Single replacements in a minibinder against a Bacteroidota type 1 periplasmic binding fold protein

The surface that the binder covers consists of several strands, their neighbouring loops and a helical segment, and it mixes hydrophobic side chains with polar and charged ones. It belongs to a type 1 periplasmic binding fold superfamily protein from Bacteroidota, and the sequence shown may be a single domain of that protein.

Target sequence: MNKKLNRLLVIGLVAASVITACKKDKDLVPVPQPVENEPEVITTMKLMFVDSSNASNVYYATFRDPDGDGGTSFDIFDTIILQPNKTWYTSILLLNETVSPIDTVSNDVLEEANDHKFCFTPAGVSATVQITDLDGNGLPVGLQSKWRTSGTGSGTMQVELRHQPGTKDGTCTSGETDISVVFPTKIQ

Starting binder sequence: QKTPAELFLMSFRDLVKVLINGTEEDAEEFLKELEEELRENGATEKQVEAYIKMRKQLKDDYYAQ

Predicted complex (target, then binder):
């Protein structure tokens, strides 16, 4: 009277037992980590400057630290060199080169724009920065900006990305620093 | 075939070139073409919205001067 083989029943029972054991492991499934705002590993900051009057007049400045852990060991650290008395459209590229394929972190910043702000601090140079990209709340981000150079001179420009989840208000007073680079800067 | 990230990165200087040399209508057409190319190369709708918004803000700043 055994029309079903014990193989089907054994497979069914083993599968049920495995499912029951996996049910205890399902306590892991309902808790995906909501940590998409964890600090990113950022190895590279590239600035592109395009003359607002001549798109063929382009300058690039790169900072690259291949370890990406905030150490002092870097392999590229450019001076920002811009002509005086110009307006420059500026774009920032951030990379994590510790992974393959390389992660374009600046695109993640853009997708999480409401939680991020760039902060620009000139010292000893006649340059101003106007951020031109706004987040979903109309607050500045800074992946895109307009730099105005006036007089010649030498100094620095600090370019800082801050992570400000729940605290972003358009200022640079809250949050944590994701990356900060103090570029040597010359207007000549 | 370029990735969405590559297309977005290249679009910055290309848009500035259009702004300097063309009309606002030319820049709007550039943005429409960029949007279509992003989708053709696998950009999500969230990526398209974010990327085009940012480039449109550059265009709008240029013409507000």
């Amino acid at each position: 009277m055994n029309k079903k083989l014990n193989r089907l029943l054994v497979i069914g029972l083993v599968a049920a037992s495995v499912i029951t054991a996996c049910k205890k492991d399902k306590d892991l499934v309902p808790v995906p980590q909501p940590v998409e705002n964890e600090p990113e590993v950022i190895t590279t900051m590239k600035l592109m400057f395009v003359d607002s009057s001549n798109a063929s007049n382009v300058y690039y400045a790169t900072f690259r630290d291949p370890d990406g852990d905030g150490g002092t060991s870097f392999d590229i650290f450019d001076t920002i060199i811009l002509q005086p008395n110009k307006t420059w459209y500026t774009s920032i590229l951030l990379l994590n080169e510790t992974v393959s394929p390389i992660d374009t972190v600046s695109n993640d910043v853009l997708e999480e724009a409401n939680d991020h702000k760039f902060c620009f601090t000139p010292a000893g140079v006649s340059a101003t920065v106007q951020i031109t990209d706004l987040d979903g709340n109309g607050l500045p981000v800074g992946l895109q900006s307009k730099w105005r150079t006036s007089g010649t001179g030498s100094g620095t420009m600090q370019v800082e990305l801050r992570h400000q989840p729940g605290t972003k208000d358009g200022t640079c007073t809250s949050g944590e620093t994701d990356i900060s680079v103090v570029f040597p800067t010359k207007i000549q | 075939q370029k990735t969405p990230a590559e297309l977005f990165l290249m679009s910055f200087r290309d848009l500035v070139k259009v702004l300097i040399n063309g009309t606002e209508e030319d820049a709007e057409e550039f943005l429409k073409e960029l949007e279509e190319e992003l989708r053709e190369n696998g950009a999500t709708e969230k990526q398209v919205e974010a990327y085009i918004k940012m480039r449109k803000q550059l265009k709008d700043d240029y013409y507000a001067q």

The 65-residue binder meets this surface with its first and third helices. Each mutant carries one replacement in the best design so far and is compared with that design, which changes only when a mutant improves on it. All structures are computational predictions, and every effect is scored at the modelled interface rather than measured.

Q57N, in helix 3, is predicted to bind worse than the starting design. The glutamine lies against target D133 and L134 and forms a hydrogen bond to the L134 backbone, whereas asparagine only grazes target T132, D133 and Q144. Both carry an amide, so the likely cause is that asparagine, one methylene shorter, cannot reach the loop backbone.

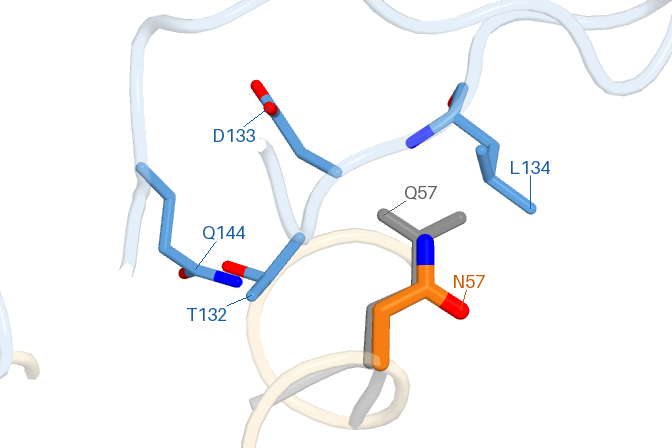
Q57N with target T132, D133, L134 and Q144, showing the old side chain in gray, the new one in orange and target residues in blue. Throughout, dashed lines are the polar contacts of just the one model drawn; the description keeps to bonds found in a majority of the models.

R13K, in helix 1, leaves predicted affinity about the same. Lysine still rests on target V50 and V58 but lacks the arginine's hydrogen bond to the backbone of target A55. That bond seems to add little when a long, flexible side chain covers the valines.

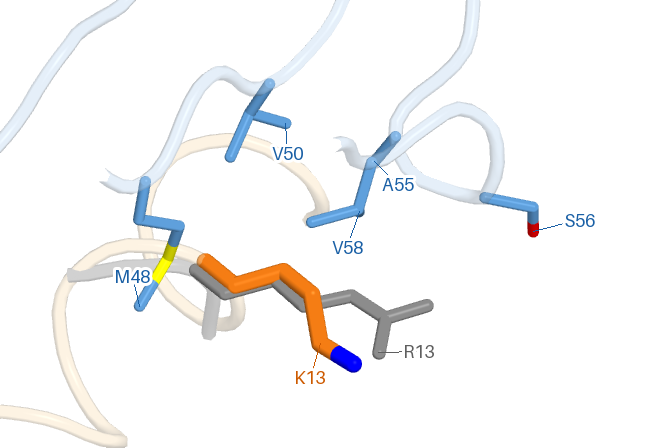
R13K with target M48, V50, A55, S56 and V58.

K46L, in the binder's third helix, has a neutral predicted effect. The lysine only brushes target E111, and leucine makes no lasting contact. The opposite charges are probably too loosely paired to matter.

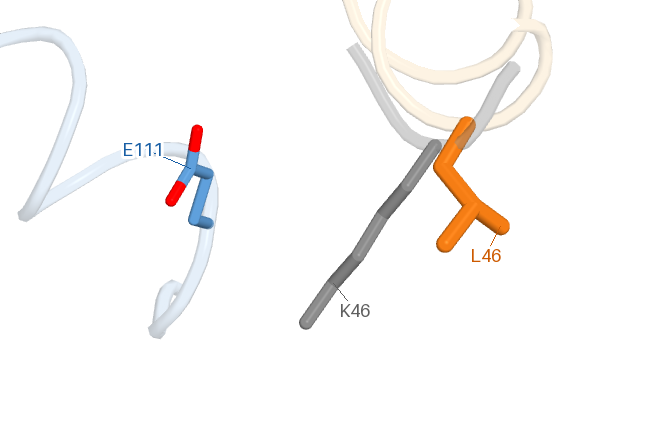
Binder replacement K46L beside target E111.

With I20S, in helix 1, predicted affinity is lower. Isoleucine fits against the target loop from S52 to A55, while serine keeps only faint contact with S52 and A55. Although this loop is largely polar, it appears to gain more from a bulky side chain lying along it than from a small hydroxyl.

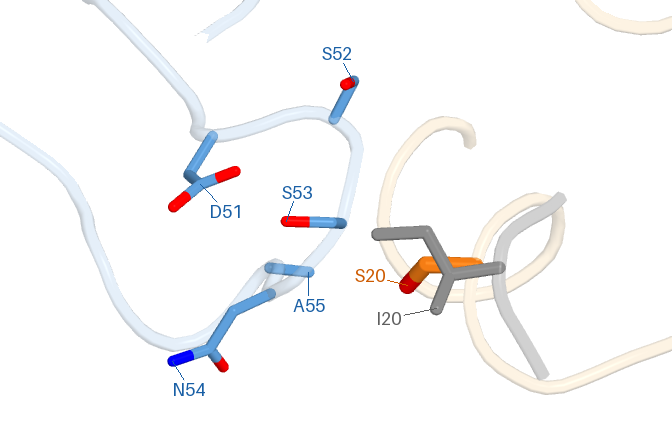
I20S with target residues D51 to A55.

R13W is predicted to bind far worse. The arginine lies over target V50 and V58 and bonds to the A55 backbone, but the mutant cannot be placed reliably on the target, so no new contacts explain the loss. Since lysine is tolerated here, a rigid indole may be too broad for the space, or the positive charge may matter.

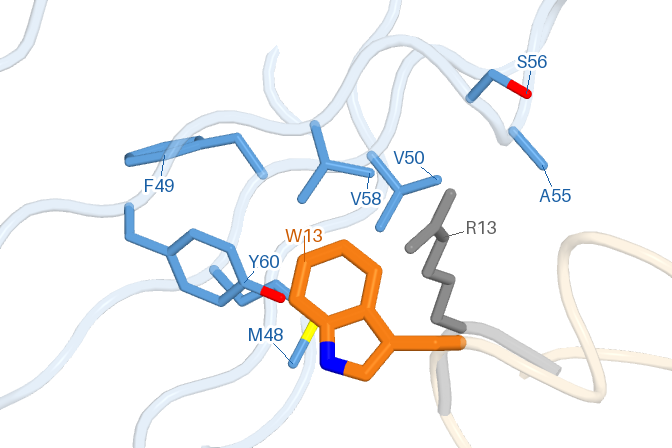
R13W laid onto the earlier design's pose, with target M48, V50, A55, V58 and Y60.

For A5E, in helix 1, the predicted effect is positive. Alanine scarcely reaches target T104 and N107, whereas glutamate forms hydrogen bonds to both and sits against T104. Its length and carboxylate plausibly suit these hydroxyl and amide donors. E5 is carried forward.

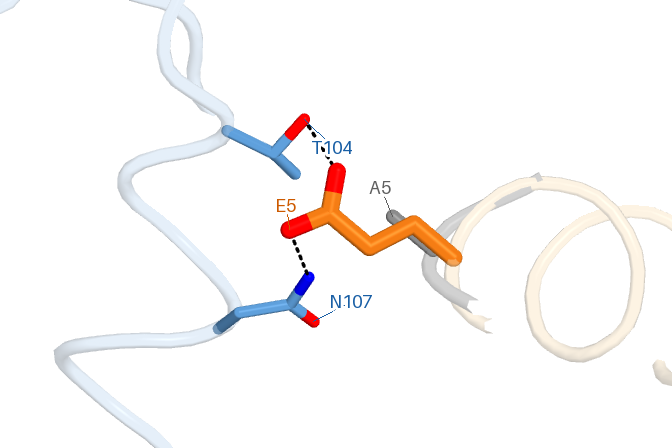
A5E with target T104 and N107.

Y62F, in helix 3, is level with the A5E design by the score. Either ring rests against target Y89, suggesting that the binder's hydroxyl is dispensable. Elsewhere, binder E5 loses its hydrogen bond to target T104 without evident cost.

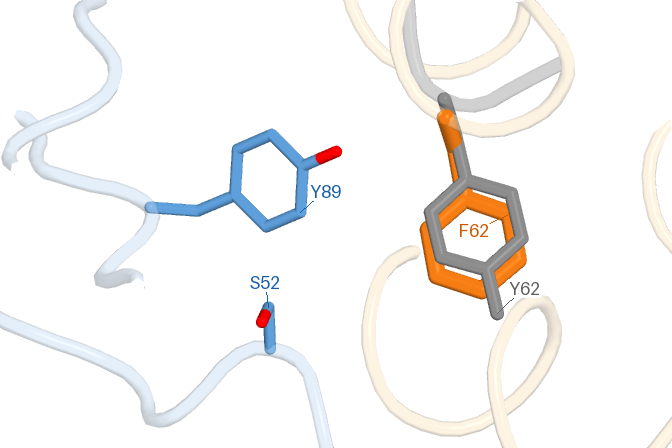
Y62F with target S52 and Y89.

Y51M, also in helix 3, is predicted to bind about equally well. Tyrosine contacts target N107 and L110 and forms a hydrogen bond to N107, while methionine merely skims L110. The bond from binder E5 to target T104 disappears too. The contacts do not explain why these losses are tolerated.

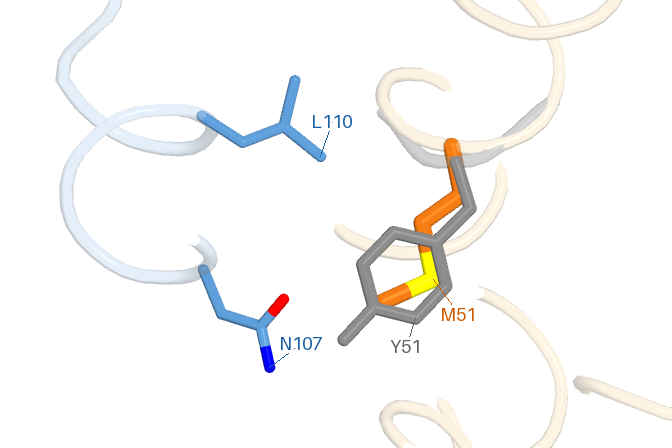
Y51M with target N107 and L110.

With F8W, in helix 1, predicted affinity is higher. Phenylalanine rests on target L110 alone, whereas tryptophan spreads across target L93, T104, S106, N107, L110 and L143 and forms a hydrogen bond to N107. The larger ring, with its NH donor, probably suits this mixture of leucines and polar residues.

The surrounding interface adjusts as well. Binder P4 now meets target L93 and L95, and binder E5 meets target K46, while hydrogen bonds from binder E5, R13 and Y51 to target T104, A55 and N107, respectively, are lost. A5E/F8W becomes the best design so far.

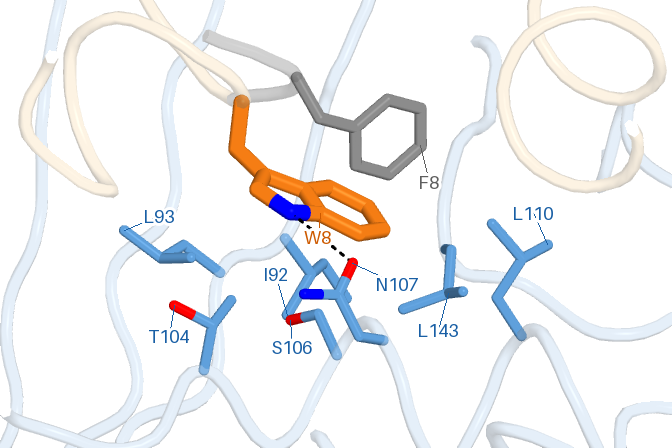
F8W, with the old binder laid onto the new pose, among target L93, T104, S106, N107, L110 and L143.

K17A, in helix 1, makes no appreciable difference to predicted binding. Lysine leans on target A55 and alanine hardly reaches it, so this contact seems to contribute little.

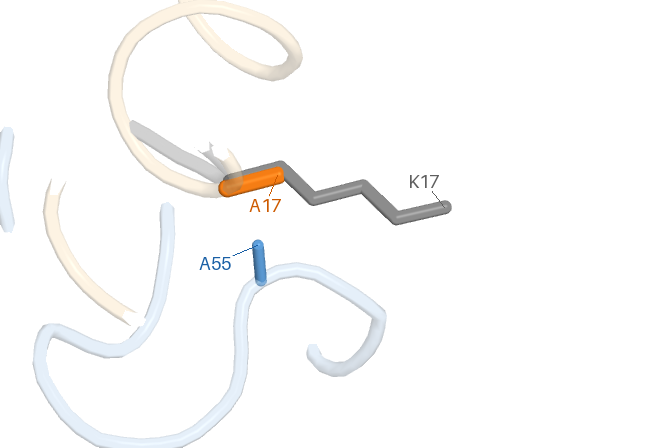
K17A beside target A55.

W8M is inferior by the score. Methionine holds no steady contact where tryptophan spans the patch around target L93, N107 and L110. Binder P4 also loses target L93, and binder E5 loses target K46 and L93, although binder Y62 regains contact with target Y89. With phenylalanine also scoring below tryptophan, the site appears to favor a broad ring, and perhaps its NH, over hydrophobicity alone.

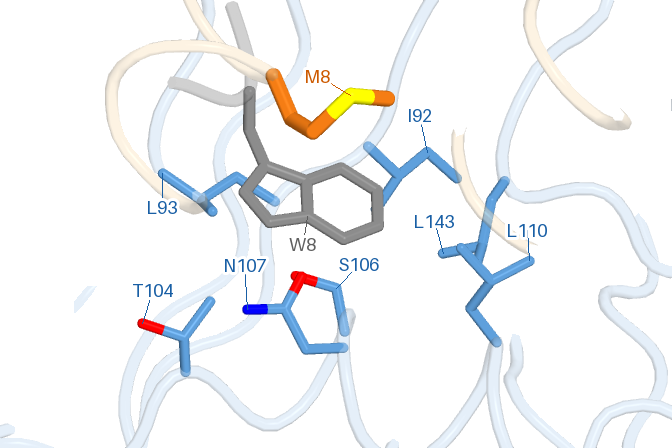
W8M with target L93, T104, S106, N107, L110 and L143.

The predicted effect of K17E is neutral. Glutamate lies against target A55 as lysine does, and binder Y62 picks up target Y89. Tolerance of a charge reversal fits a position whose partner is uncharged.

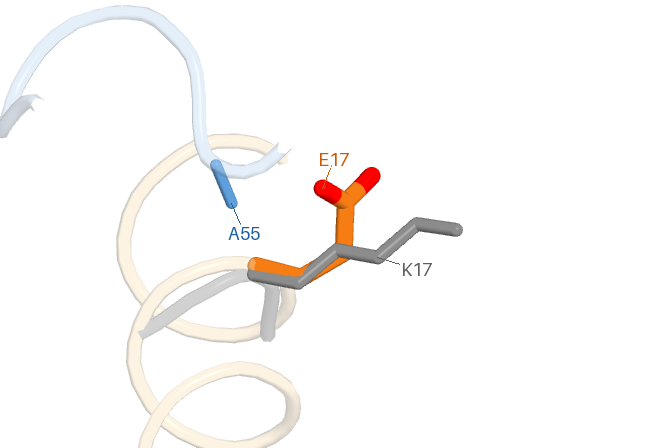
K17E beside target A55.

K17N leaves predicted affinity essentially unchanged. Asparagine keeps the contact with target A55, and binder Y62 again meets target Y89. Neither length nor charge seems important among the residues tried at this position, and K17 stays.

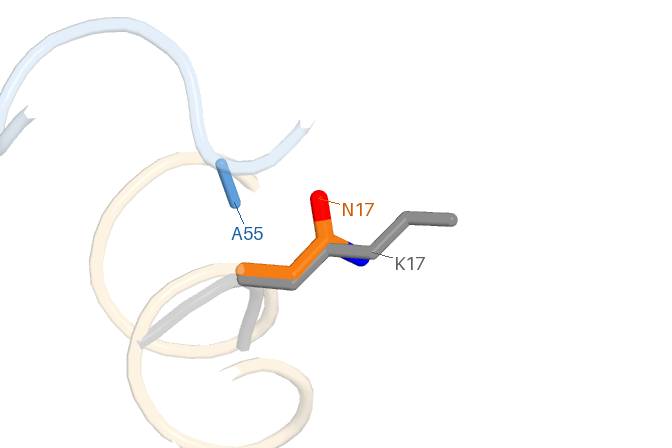
K17N beside target A55.

A50G, in helix 3, scores about the same as the best design so far. Removing the methyl group leaves only a glancing contact with target L110. Meanwhile binder W8 gains target K46, L47 and M48 and leaves S106, and binder P4 and E5 lose target L93. These changes may offset one another.

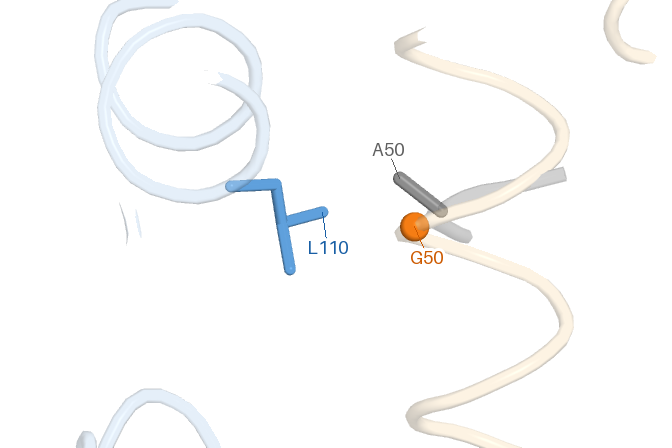
A50G beside target L110.

D61Q, in helix 3, is predicted to bind neither better nor worse. The aspartate's salt bridge with target K146 gives way to a glutamine that lies on target T132 and bonds to its backbone, while binder I20 loses target N54. One polar interaction apparently substitutes for the other.

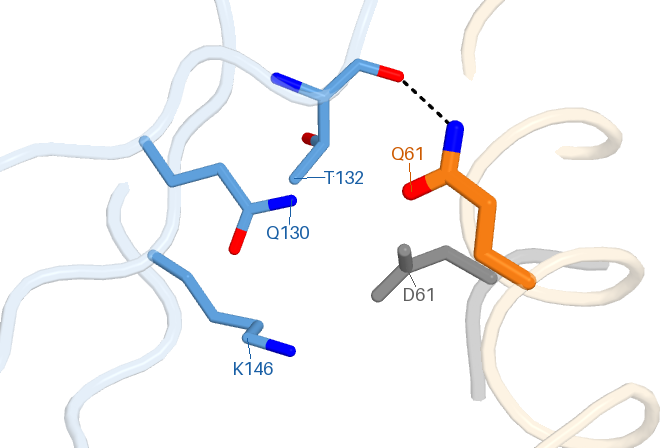
D61Q with target Q130, T132 and K146.

A43L, in the binder loop before helix 3, is superior by the score. Alanine has no stable contact, whereas leucine reaches N107 on the target helix, plausibly extending the buried surface. Binder W8 also shifts from target S106 toward K46, L47 and M48, and binder P4 and E5 lose target L93. Much the same rearrangement brings no net gain in A50G, which points to the leucine contact as the likelier cause. L43 is carried forward with E5 and W8.

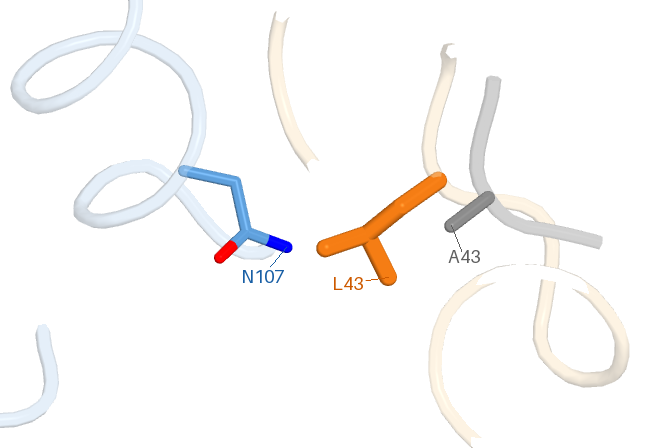
A43L beside target N107.

T44V, in the same loop, has little predicted effect. Threonine only grazes target E111, and the similarly sized valine makes no persistent contact, consistent with a position at the margin of the interface.

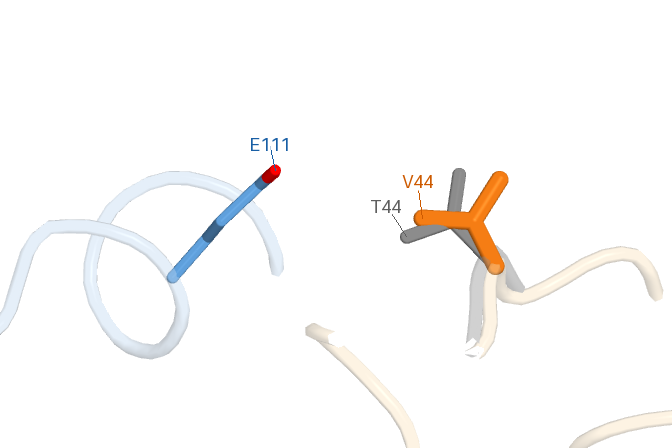
T44V beside target E111.

With Q57R, predicted affinity stays about the same. Arginine still lies on target L134 but gives up the backbone hydrogen bond and the contact with D133. Binder K53 also loses its bond to the target D135 backbone, and binder D61 its salt bridge with target K146. The contacts do not fully account for this tolerance, but the contrast with asparagine suggests that reaching L134 matters more than bonding to it.

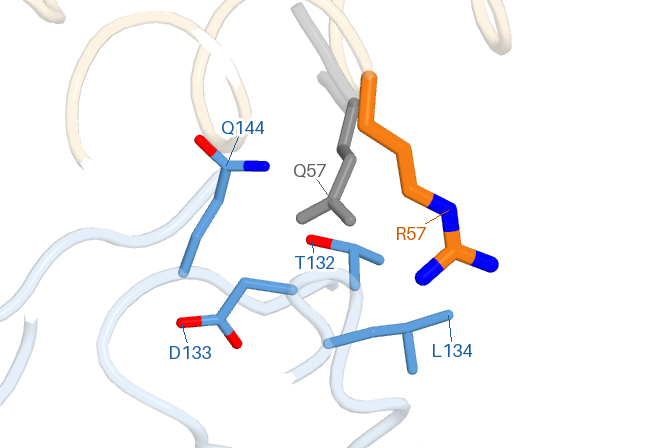
Q57R with target T132, D133, L134 and Q144.

The best design overall is A5E/F8W/A43L, which is predicted to bind far better than the starting design and has a confidently modelled interface.

Final binder sequence: QKTPEELWLMSFRDLVKVLINGTEEDAEEFLKELEEELRENGLTEKQVEAYIKMRKQLKDDYYAQ

In this complex, E5 and W8 of the binder have changed partners since they were introduced. E5 forms a salt bridge with target K46, and W8 lies across target strand residues K46, L47, M48, S91, I92 and L93, with a hydrogen bond to S91. Their exact contacts are therefore less certain than the predicted benefit of the replacements.

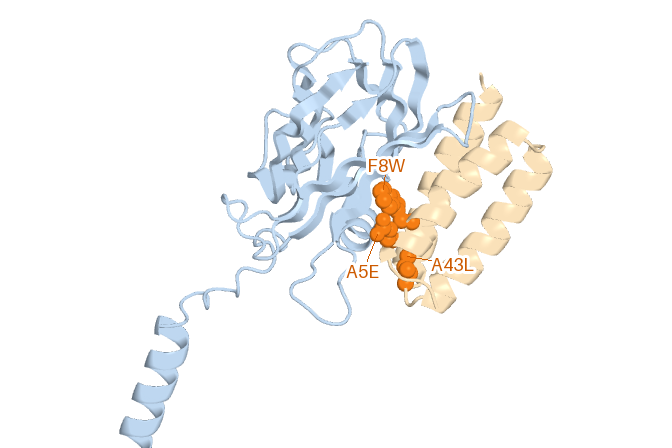
The whole final complex, with the target in pale blue, the binder in pale orange and the A5E/F8W/A43L side chains as orange spheres.

Against this target, the predictions favor a binder with tryptophan at position 8, glutamate at 5 within reach of polar or basic partners, and leucine at 43 against the target helix. They also favor a bulky residue such as isoleucine at 20, a long, flexible basic residue at 13, and a side chain at 57 long enough to meet target L134. Binder F12, V16, M54, R55 and L58 cover the region around target V50, Y89 and Q144 and appear central, although none is tested by replacement. Binder positions 17, 44, 46, 50, 51, 61 and 62 accept the replacements tried without predicted gain. The changes that the predictions disfavor are shortening to serine at 20 or asparagine at 57, methionine at 8 and, most strongly, tryptophan at 13.